The target is a CheW-like domain-containing protein from Rhodobacterales.

Target sequence: MLLIFRLEGESFGVSVDSVQEILDPQDPTPVPNADPFAYGLINVRGVVVPVIDVRRRLRMAPVDRKDTTRMIVLEHEIDGKMTKLAFSADAVDTVIEADLTALEKVPDLGASWPQSYLRGAIRRDDDLVVLLDTQTLFAPVMQSTAA

Starting minibinder sequence: SWRKINVTTKSKEEAFKVLRERGLEVDEKRFKGNAVTIRDKDGKTYLADIDKKGRLKLYEKLP

Structure prediction before any mutation:
Amino acid sequence: MLLIFRLEGESFGVSVDSVQEILDPQDPTPVPNADPFAYGLINVRGVVVPVIDVRRRLRMAPVDRKDTTRMIVLEHEIDGKMTKLAFSADAVDTVIEADLTALEKVPDLGASWPQSYLRGAIRRDDDLVVLLDTQTLFAPVMQSTAA
Amino acid sequence: SWRKINVTTKSKEEAFKVLRERGLEVDEKRFKGNAVTIRDKDGKTYLADIDKKGRLKLYEKLP
């Protein structure tokens, strides 16, 4: 199953199995010397969670918040440790059942999205859903400097 | 992990009623254009989406 959300008018998906919750937007607490892809930190029920600038990693422009803006909290196992991360989306549309064995290549539509952050694409009735590789997309935030 | 809860609704009003009957606090404004997560009184998390035809998709988060 995929959670479908929008960035810059395009539909993206992540495995719903990695989704912890969907929050209203929060102002992140800035972190000195932060990774340039991180906005800062938020508190999720007593857990400190880094907020990742996914738009910047996808080479998208920053956008202002709107009434549909949400934060998506993900959890991934990285190096044997469950780690939480959050990012902002322009809207969270729906959940779909999808056959991940039927992934198509993401077409070159003139977008500059780094291909290493993309798993592939799934067609819906009228649009294309681009599946994010969230482990690759977030791996630099989670890795030590020794890597 | 999420488990689908089998429900059938034909309107937004029916969908909100089903959620409330399950003990979920429903803020109708949060559903405008978005899927949502809702916690019950015991701290259990649900994911809910209501389409324009009032069809509810409901999932419970597994431990």

All structures and binding effects described here are predicted by computer, not measured in a laboratory.

## Mutant 1: Gly33Arg and Thr37Lys

Each mutant is built from the best binder so far, called the parent sequence. Here the binder's Gly33, in a loop, grazes target Val92. Its Thr37, in strand 2, packs against target Glu21 and Ile22 and hydrogen-bonds to the Ile22 backbone.

With the parent sequence as the baseline, the pair sharply lowers predicted affinity. No reliable bound structure emerges. A long lysine may be unable to replace threonine's short-range hydrogen bond, but either mutation could be responsible.

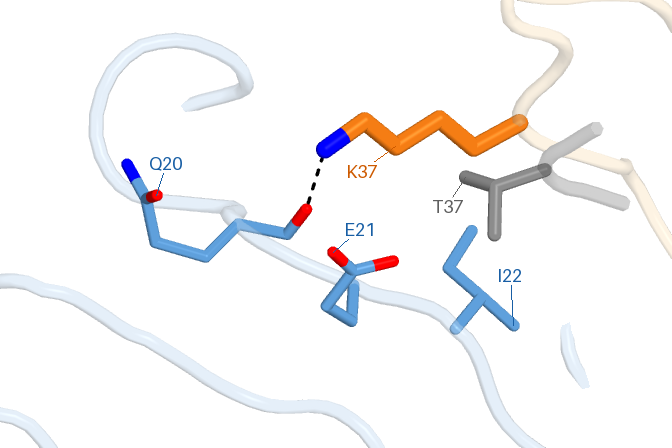
Thr37Lys beside target Gln20, Glu21 and Ile22, with the old side chain in gray, the new one in orange and target residues in blue. These views use one predicted model apiece and draw its polar contacts as dashes; the text counts only contacts that most of the models share.

## Mutant 2: Ser1Glu and Ala35Gly

The binder's Ser1 only brushes target Asp17, while its loop residue Ala35 forms a backbone-to-backbone hydrogen bond with target Val92.

The predicted verdict on binding is much worse, and the binder cannot be placed with confidence. Glycine may loosen the backbone that pairs with Val92, and glutamate may be repelled by Asp17.

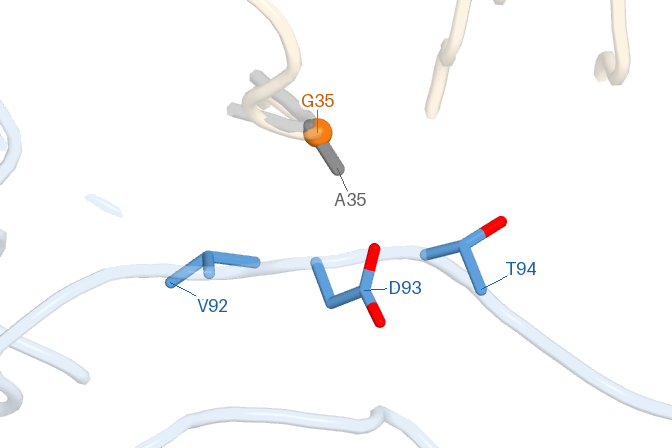
Ala35Gly with target Val92, Asp93 and Thr94.

## Mutant 3: Gly33Arg and Asn34Asp

Binder Gly33 has only its faint contact with target Val92. Next to it, Asn34 hydrogen-bonds to the backbone of target Thr68 and Val92 and packs against Thr68 and Arg70.

Relative to the parent sequence, these mutations weaken the modelled association. Arg33 makes only glancing contacts. Asp34 forms a salt bridge with target Arg70 and packs on Val92 but loses asparagine's hydrogen bonds, and the backbone bonds from binder Arg30 and Ala35 also disappear. Aspartate cannot donate a hydrogen bond as an amide does, which may cost more than the salt bridge returns.

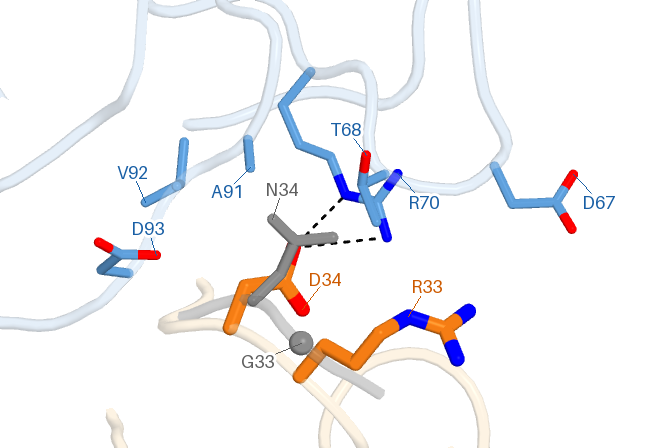
Asn34Asp and Gly33Arg near target Thr68, Arg70, Val92 and Asp93.

## Mutant 4: Ser1Val and Lys61Arg

Both binder positions are peripheral: Ser1 lies lightly against target Asp17, and Lys61, in strand 4, against target Val19 and Gln20.

Taken on its own, this mutant appears to disfavor binding in the prediction. Val1 remains marginal, Arg61 packs and hydrogen-bonds with target Gln20, and binder Lys32 gains a salt bridge to target Asp67. However, binder Asn34 loses its bond to the target's Val92 backbone, which may matter more than these gains.

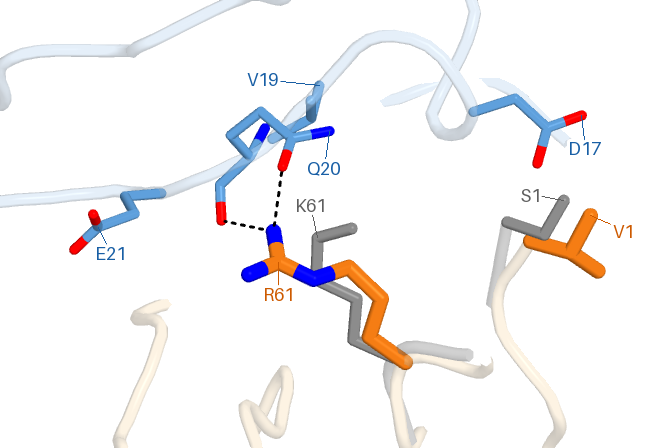
Lys61Arg and Ser1Val with target Asp17, Val19, Gln20 and Glu21.

## Mutant 5: Ser1Thr and Lys32Glu

The binder's Ser1 skims target Asp17, and its loop residue Lys32 skims target Thr68.

The pair keeps predicted affinity at about the baseline. The new residues make the same faint contacts as the old, probably too faint for even a charge reversal to matter. The parent sequence stays as it is.

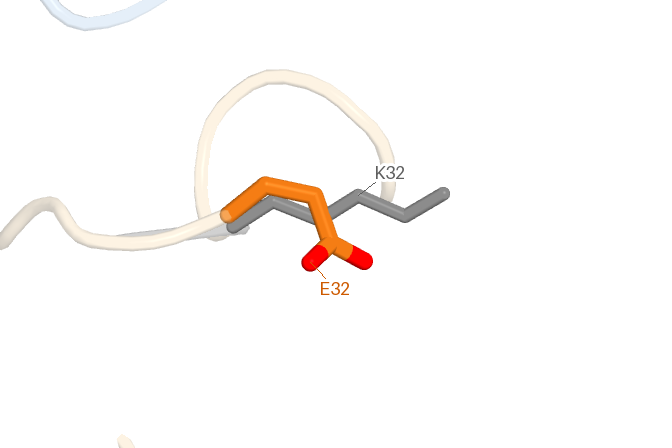
Lys32Glu, with no target residue close enough to be drawn.

## Mutant 6: Ala35Lys and Tyr59Phe

Binder Ala35 pairs its backbone with target Val92, and Tyr59, in strand 4, packs against target Met1 and Val95.

Binding is predicted to worsen greatly, and no dependable complex is obtained. A long, charged side chain may fit poorly at position 35, or the tyrosine hydroxyl may matter in a way its contacts do not reveal.

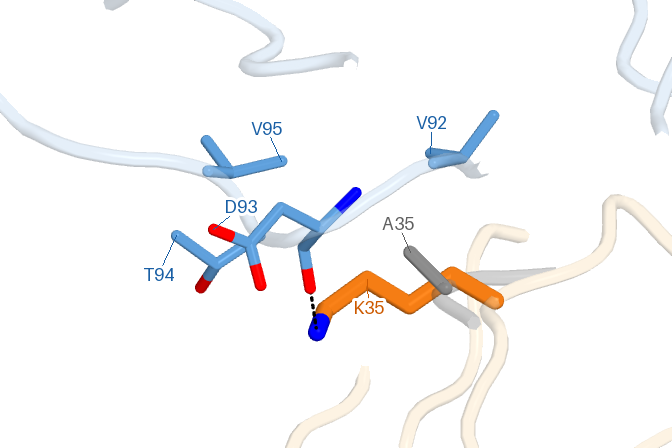
Ala35Lys beside target Val92, Asp93, Thr94 and Val95.

## Mutant 7: Tyr59Arg and Lys61Leu

In the binder's strand 4, Tyr59 rests on target Met1 and Val95, while Lys61 just reaches target Val19 and Gln20.

Compared with the parent sequence, the computed association is weaker. Arg59 keeps the packing on Val95 but loses Met1, and Leu61 hardly meets Gln20. A flexible, charged side chain probably covers this hydrophobic patch less well than tyrosine.

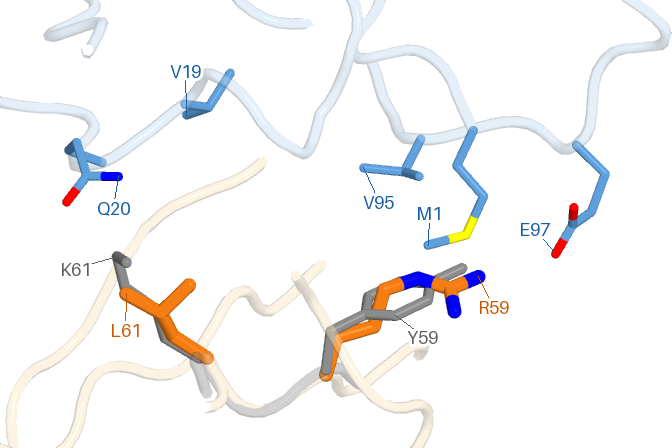
Tyr59Arg and Lys61Leu with target Met1, Val19, Gln20 and Val95.

## Mutant 8: Ala35Leu and Asp49Gln

Binder Ala35 contributes its backbone bond to target Val92. Asp49, in the binder's strand 3, packs against target Thr94 and hydrogen-bonds to it.

Taken together, the mutations appear to favor binding in the model, and this mutant becomes the parent sequence. Leu35 keeps the backbone bond and adds packing on Thr94, while Gln49 bonds to the backbone of target Asp93. Binder Phe31 gains a backbone bond to target Arg70, and binder Arg39 a salt bridge to target Glu21. Binder Leu47 and Lys57 loosen their hold on target Val95, as does binder Asn34 on target Thr68.

Leucine plausibly fills space that alanine leaves empty, and glutamine removes a negative charge near Asp93. Neither can be credited alone.

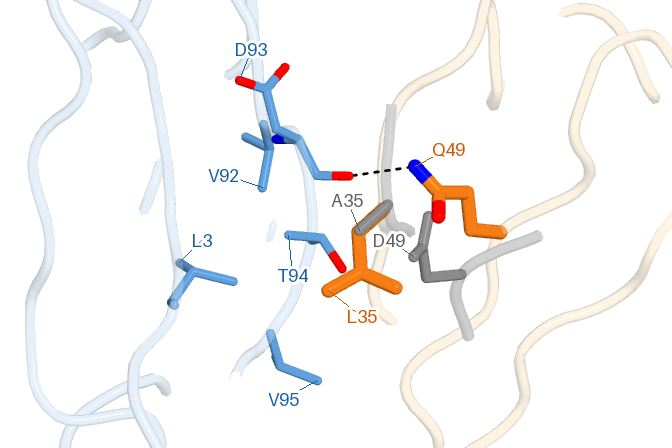
Ala35Leu and Asp49Gln along target Val92, Asp93, Thr94 and Val95.

## Mutant 9: Asn34Leu and Val36Phe

Binder Asn34 bonds to the backbone of target Thr68 and Val92 and packs on Arg70. Binder Val36, in strand 2, lightly touches target Ile22 and Arg70.

Against the new parent sequence, the pair lowers predicted affinity steeply. Leu34 still packs on Arg70 but offers no side-chain hydrogen bonds, and Phe36 only grazes Ile22. The backbone bonds from binder Phe31 and Leu35 are lost too, suggesting that the asparagine helps position the whole loop, although the bulky phenylalanine could also displace it.

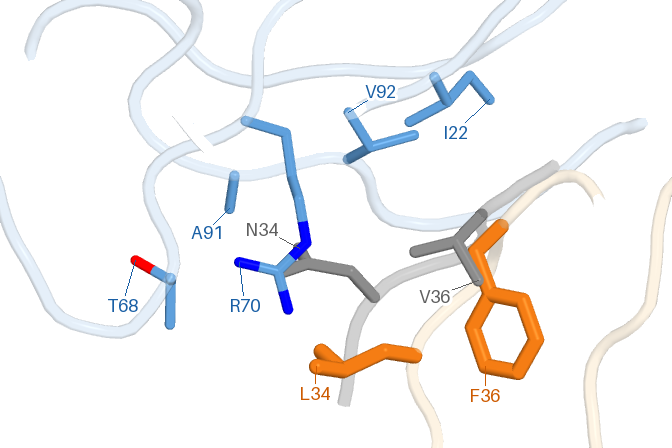
Asn34Leu and Val36Phe near target Ile22, Thr68, Arg70 and Val92.

## Mutant 10: Arg30Leu and Leu47Phe

The backbone of binder Arg30 hydrogen-bonds to target Arg70. Binder Leu47, in strand 3, sits loosely by target Val16, Ile22 and Val95.

The computed verdict is far worse binding. Phe47 packs on target Val19 and Ile22, and binder Leu35 and Gln49 add contacts. Yet Leu30 merely brushes target Asp24, binder Phe31 and Asn34 let go of Arg70, and Asn34 loses its bond to target Thr68. Extra packing apparently cannot make up for a dislodged loop.

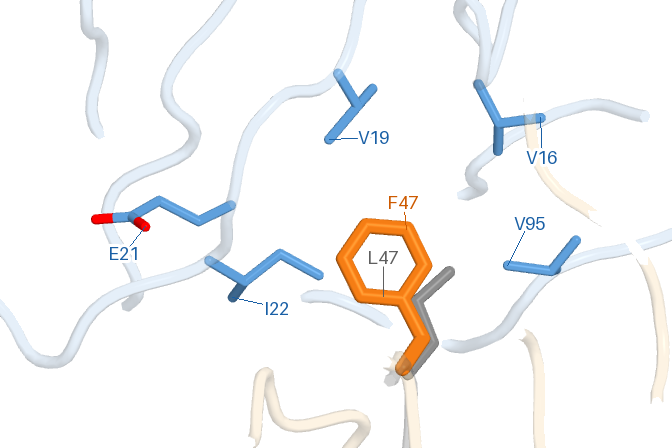
Leu47Phe among target Val16, Val19, Ile22 and Val95.

## Mutant 11: Lys29Arg and Leu47Ile

Binder Lys29 grazes target Arg70, and binder Leu47 has its light contacts with target Val16, Ile22 and Val95.

Relative to the parent sequence, the modelled association weakens greatly. Arg29 finds no stable partner, Ile47 remains marginal, and binder Phe31 loses its backbone bond to Arg70. Binder Leu35 gains packing on target Val92, and binder Lys61 a bond to target Gln20. These shifts do not readily explain so large a drop from conservative mutations.

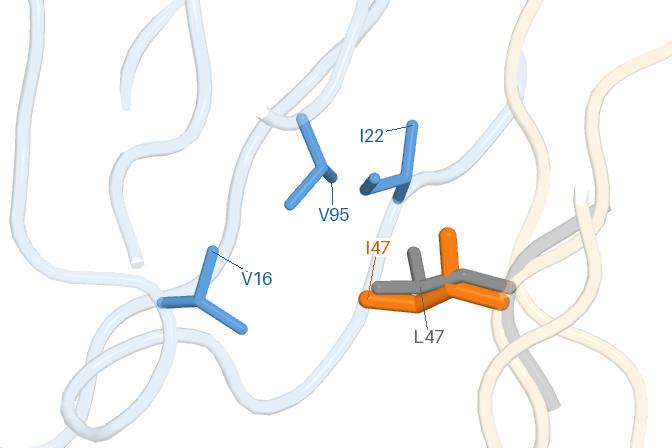
Leu47Ile with target Val16, Ile22 and Val95.

## Mutant 12: Phe31Trp and Lys57Asp

Binder Phe31 bonds through its backbone to target Arg70, and Lys57, in the binder's strand 4, now hydrogen-bonds to target Thr94.

Taken on its own, this mutant appears in the prediction to disfavor binding strongly. Its position on the target is uncertain. Tryptophan may distort the loop, or aspartate may be too short to reach Thr94 and unwelcome near target Asp93.

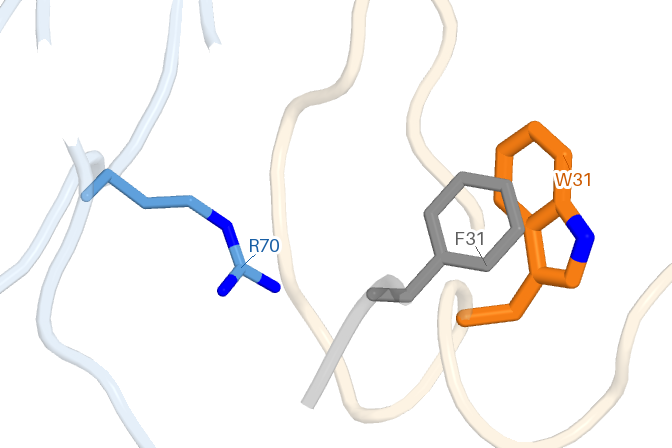
Phe31Trp beside target Arg70.

## Mutant 13: Arg39Glu and Tyr59His

Arg39, in the binder's strand 2, forms a salt bridge with target Glu21 and packs against target Arg45 despite their like charges. Binder Tyr59 covers target Met1 and Val95.

Predicted affinity falls far below the baseline. Glu39 loses the salt bridge and scarcely touches Arg45, while His59 keeps only Met1. Reversing the charge might seem to suit Arg45, but it probably sacrifices useful reach and packing and puts an acid near Glu21. The smaller ring at position 59 may add to the loss.

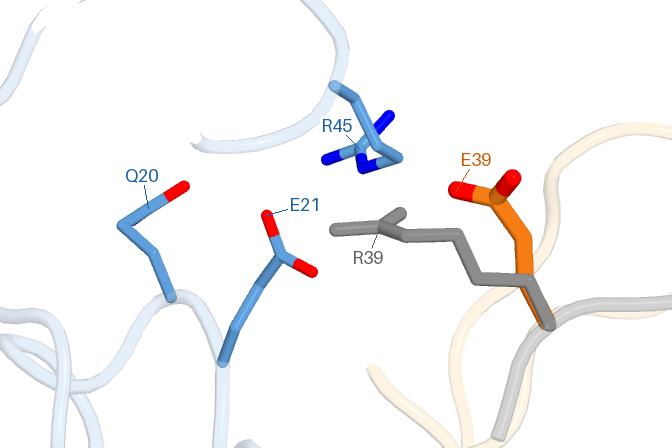
Arg39Glu with target Gln20, Glu21 and Arg45.

## Mutant 14: Leu35Trp and Lys61Trp

Binder Leu35 pairs with the target's Val92 backbone and packs on Thr94. Binder Lys61 lies at the fringe, by target Val19 and Gln20.

The verdict from the model is much poorer binding, with no trustworthy bound arrangement. Tryptophan may be too large at position 35 to let the backbones meet, though the mutation at position 61 could contribute.

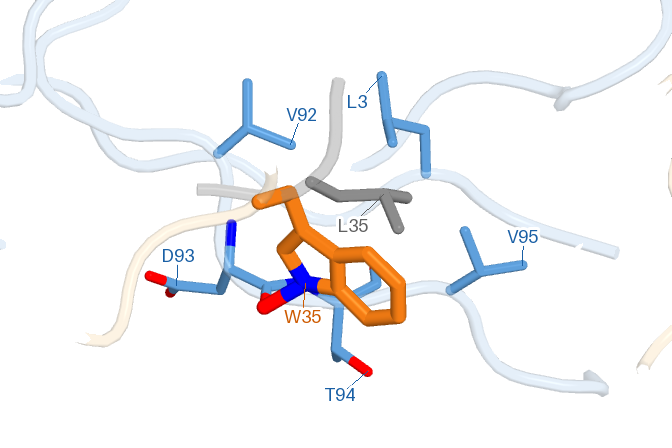
Leu35Trp near target Leu3, Val92, Asp93 and Thr94.

## Mutant 15: Val36Ile and Lys57Arg

Binder Val36 makes slight contact with target Ile22 and Arg70, and binder Lys57 hydrogen-bonds to target Thr94.

Relative to the parent sequence, the pair strengthens the predicted association, and both mutations are carried forward. Ile36 and Arg57 keep the contacts of the residues they replace, and binder Lys32 now packs on target Asp67. The contacts say little about why this helps. Isoleucine may fill its space slightly better, or arginine may hold the hydrogen bond more steadily.

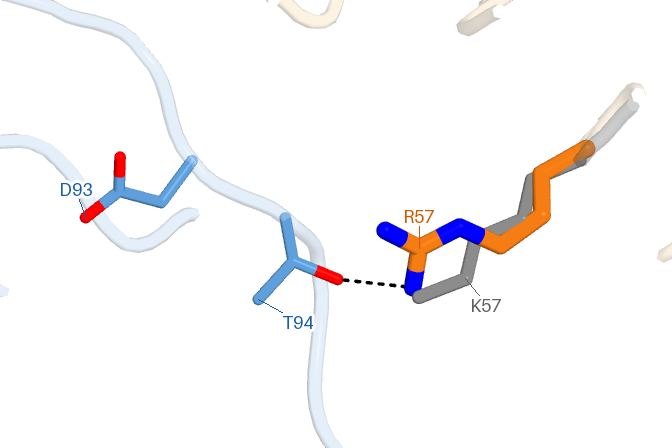
Lys57Arg beside target Asp93 and Thr94.

## Mutant 16: Trp2Phe and Asn34Asp

Trp2, in the binder's strand 1, packs on target Met1 and Val16 and hydrogen-bonds to the Val16 backbone. Binder Asn34 still bonds to the backbone of target Thr68 and Val92 and packs on Arg70.

Taken together, these mutations appear to disfavor binding heavily in the model. Phe2, lacking the indole NH, retains only the packing on Val16. Asp34 again trades its hydrogen bonds for a salt bridge with Arg70. Binder Leu35 gains some packing, but binder residues 29 to 31 lose their backbone bonds to Arg70, and binder Lys32 comes near its like charge. Both mutations remove a hydrogen-bond donor, a likely source of the loss.

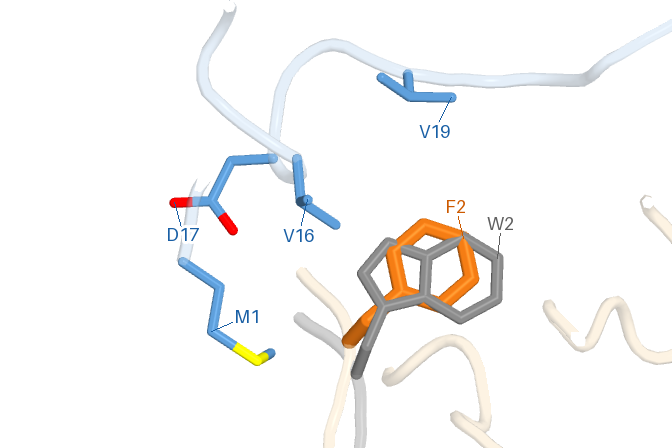
Trp2Phe with target Met1, Val16, Asp17 and Val19.

## Mutant 17: Asn34Tyr and Arg39Leu

Binder Asn34 links the backbone of target Thr68 and Val92 while resting on Arg70, and binder Arg39 packs against target Arg45.

With the parent sequence as the baseline, predicted affinity is far lower, and no convincing complex forms. Tyrosine is probably too bulky to reproduce asparagine's bonds, and leucine may suit the charged surroundings of position 39 poorly.

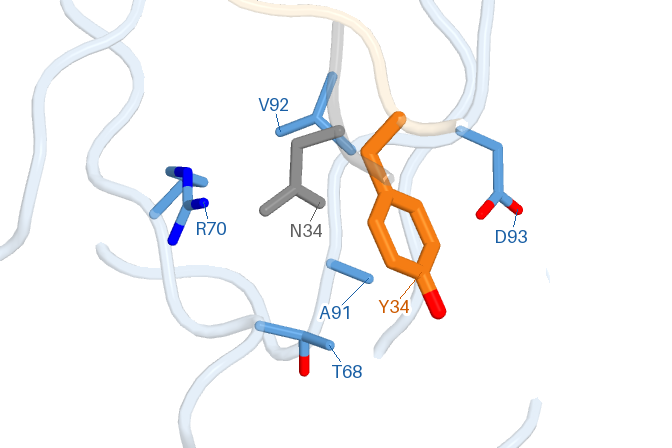
Asn34Tyr near target Thr68, Arg70, Ala91 and Val92.

## The resulting design and its lessons

The best design is mutant 15, which carries Ala35Leu, Val36Ile, Asp49Gln and Lys57Arg. It is predicted to bind far better than the starting design, with a confidently modelled interface.

Final sequence: SWRKINVTTKSKEEAFKVLRERGLEVDEKRFKGNLITIRDKDGKTYLAQIDKKGRLRLYEKLP

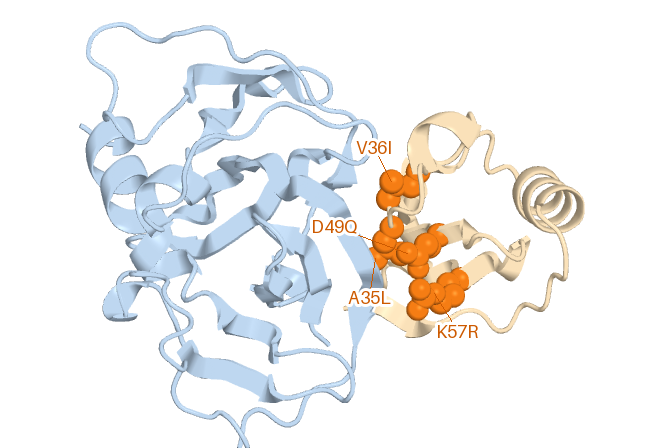
The whole final complex, with the target in pale blue, the binder in pale orange and side chains that differ from the start as orange spheres.

The predictions favor a binder that hydrogen-bonds to the target's exposed backbone. Binder Asn34 offers a compact amide to target Thr68 and Val92, Leu35 pairs with target Val92, and Thr37 uses its backbone and small hydroxyl-bearing side chain along target Glu21 and Ile22. The backbone of binder residues 29 to 31 holds target Arg70.

Around these bonds, the predictions favor medium-sized aliphatic residues at binder positions 35 and 36, with Leu47 left in place. Target Asp93 and Thr94 suit a neutral amide at binder position 49 and a long, basic donor at 57. The hydrophobic patch of target Met1, Val16 and Val95 suits the binder's Trp2 and Tyr59, and binder Arg39 is worth keeping despite the nearby target Arg45.

Because the mutations come in pairs, the cautions about single positions are inferences. The predictions argue against replacing the binder's Asn34 or Tyr59, putting glycine, lysine or tryptophan at 35, and placing acids at 39 or 57. Above all, they disfavor gaining a salt bridge or extra packing at the expense of the loop's hydrogen bonds.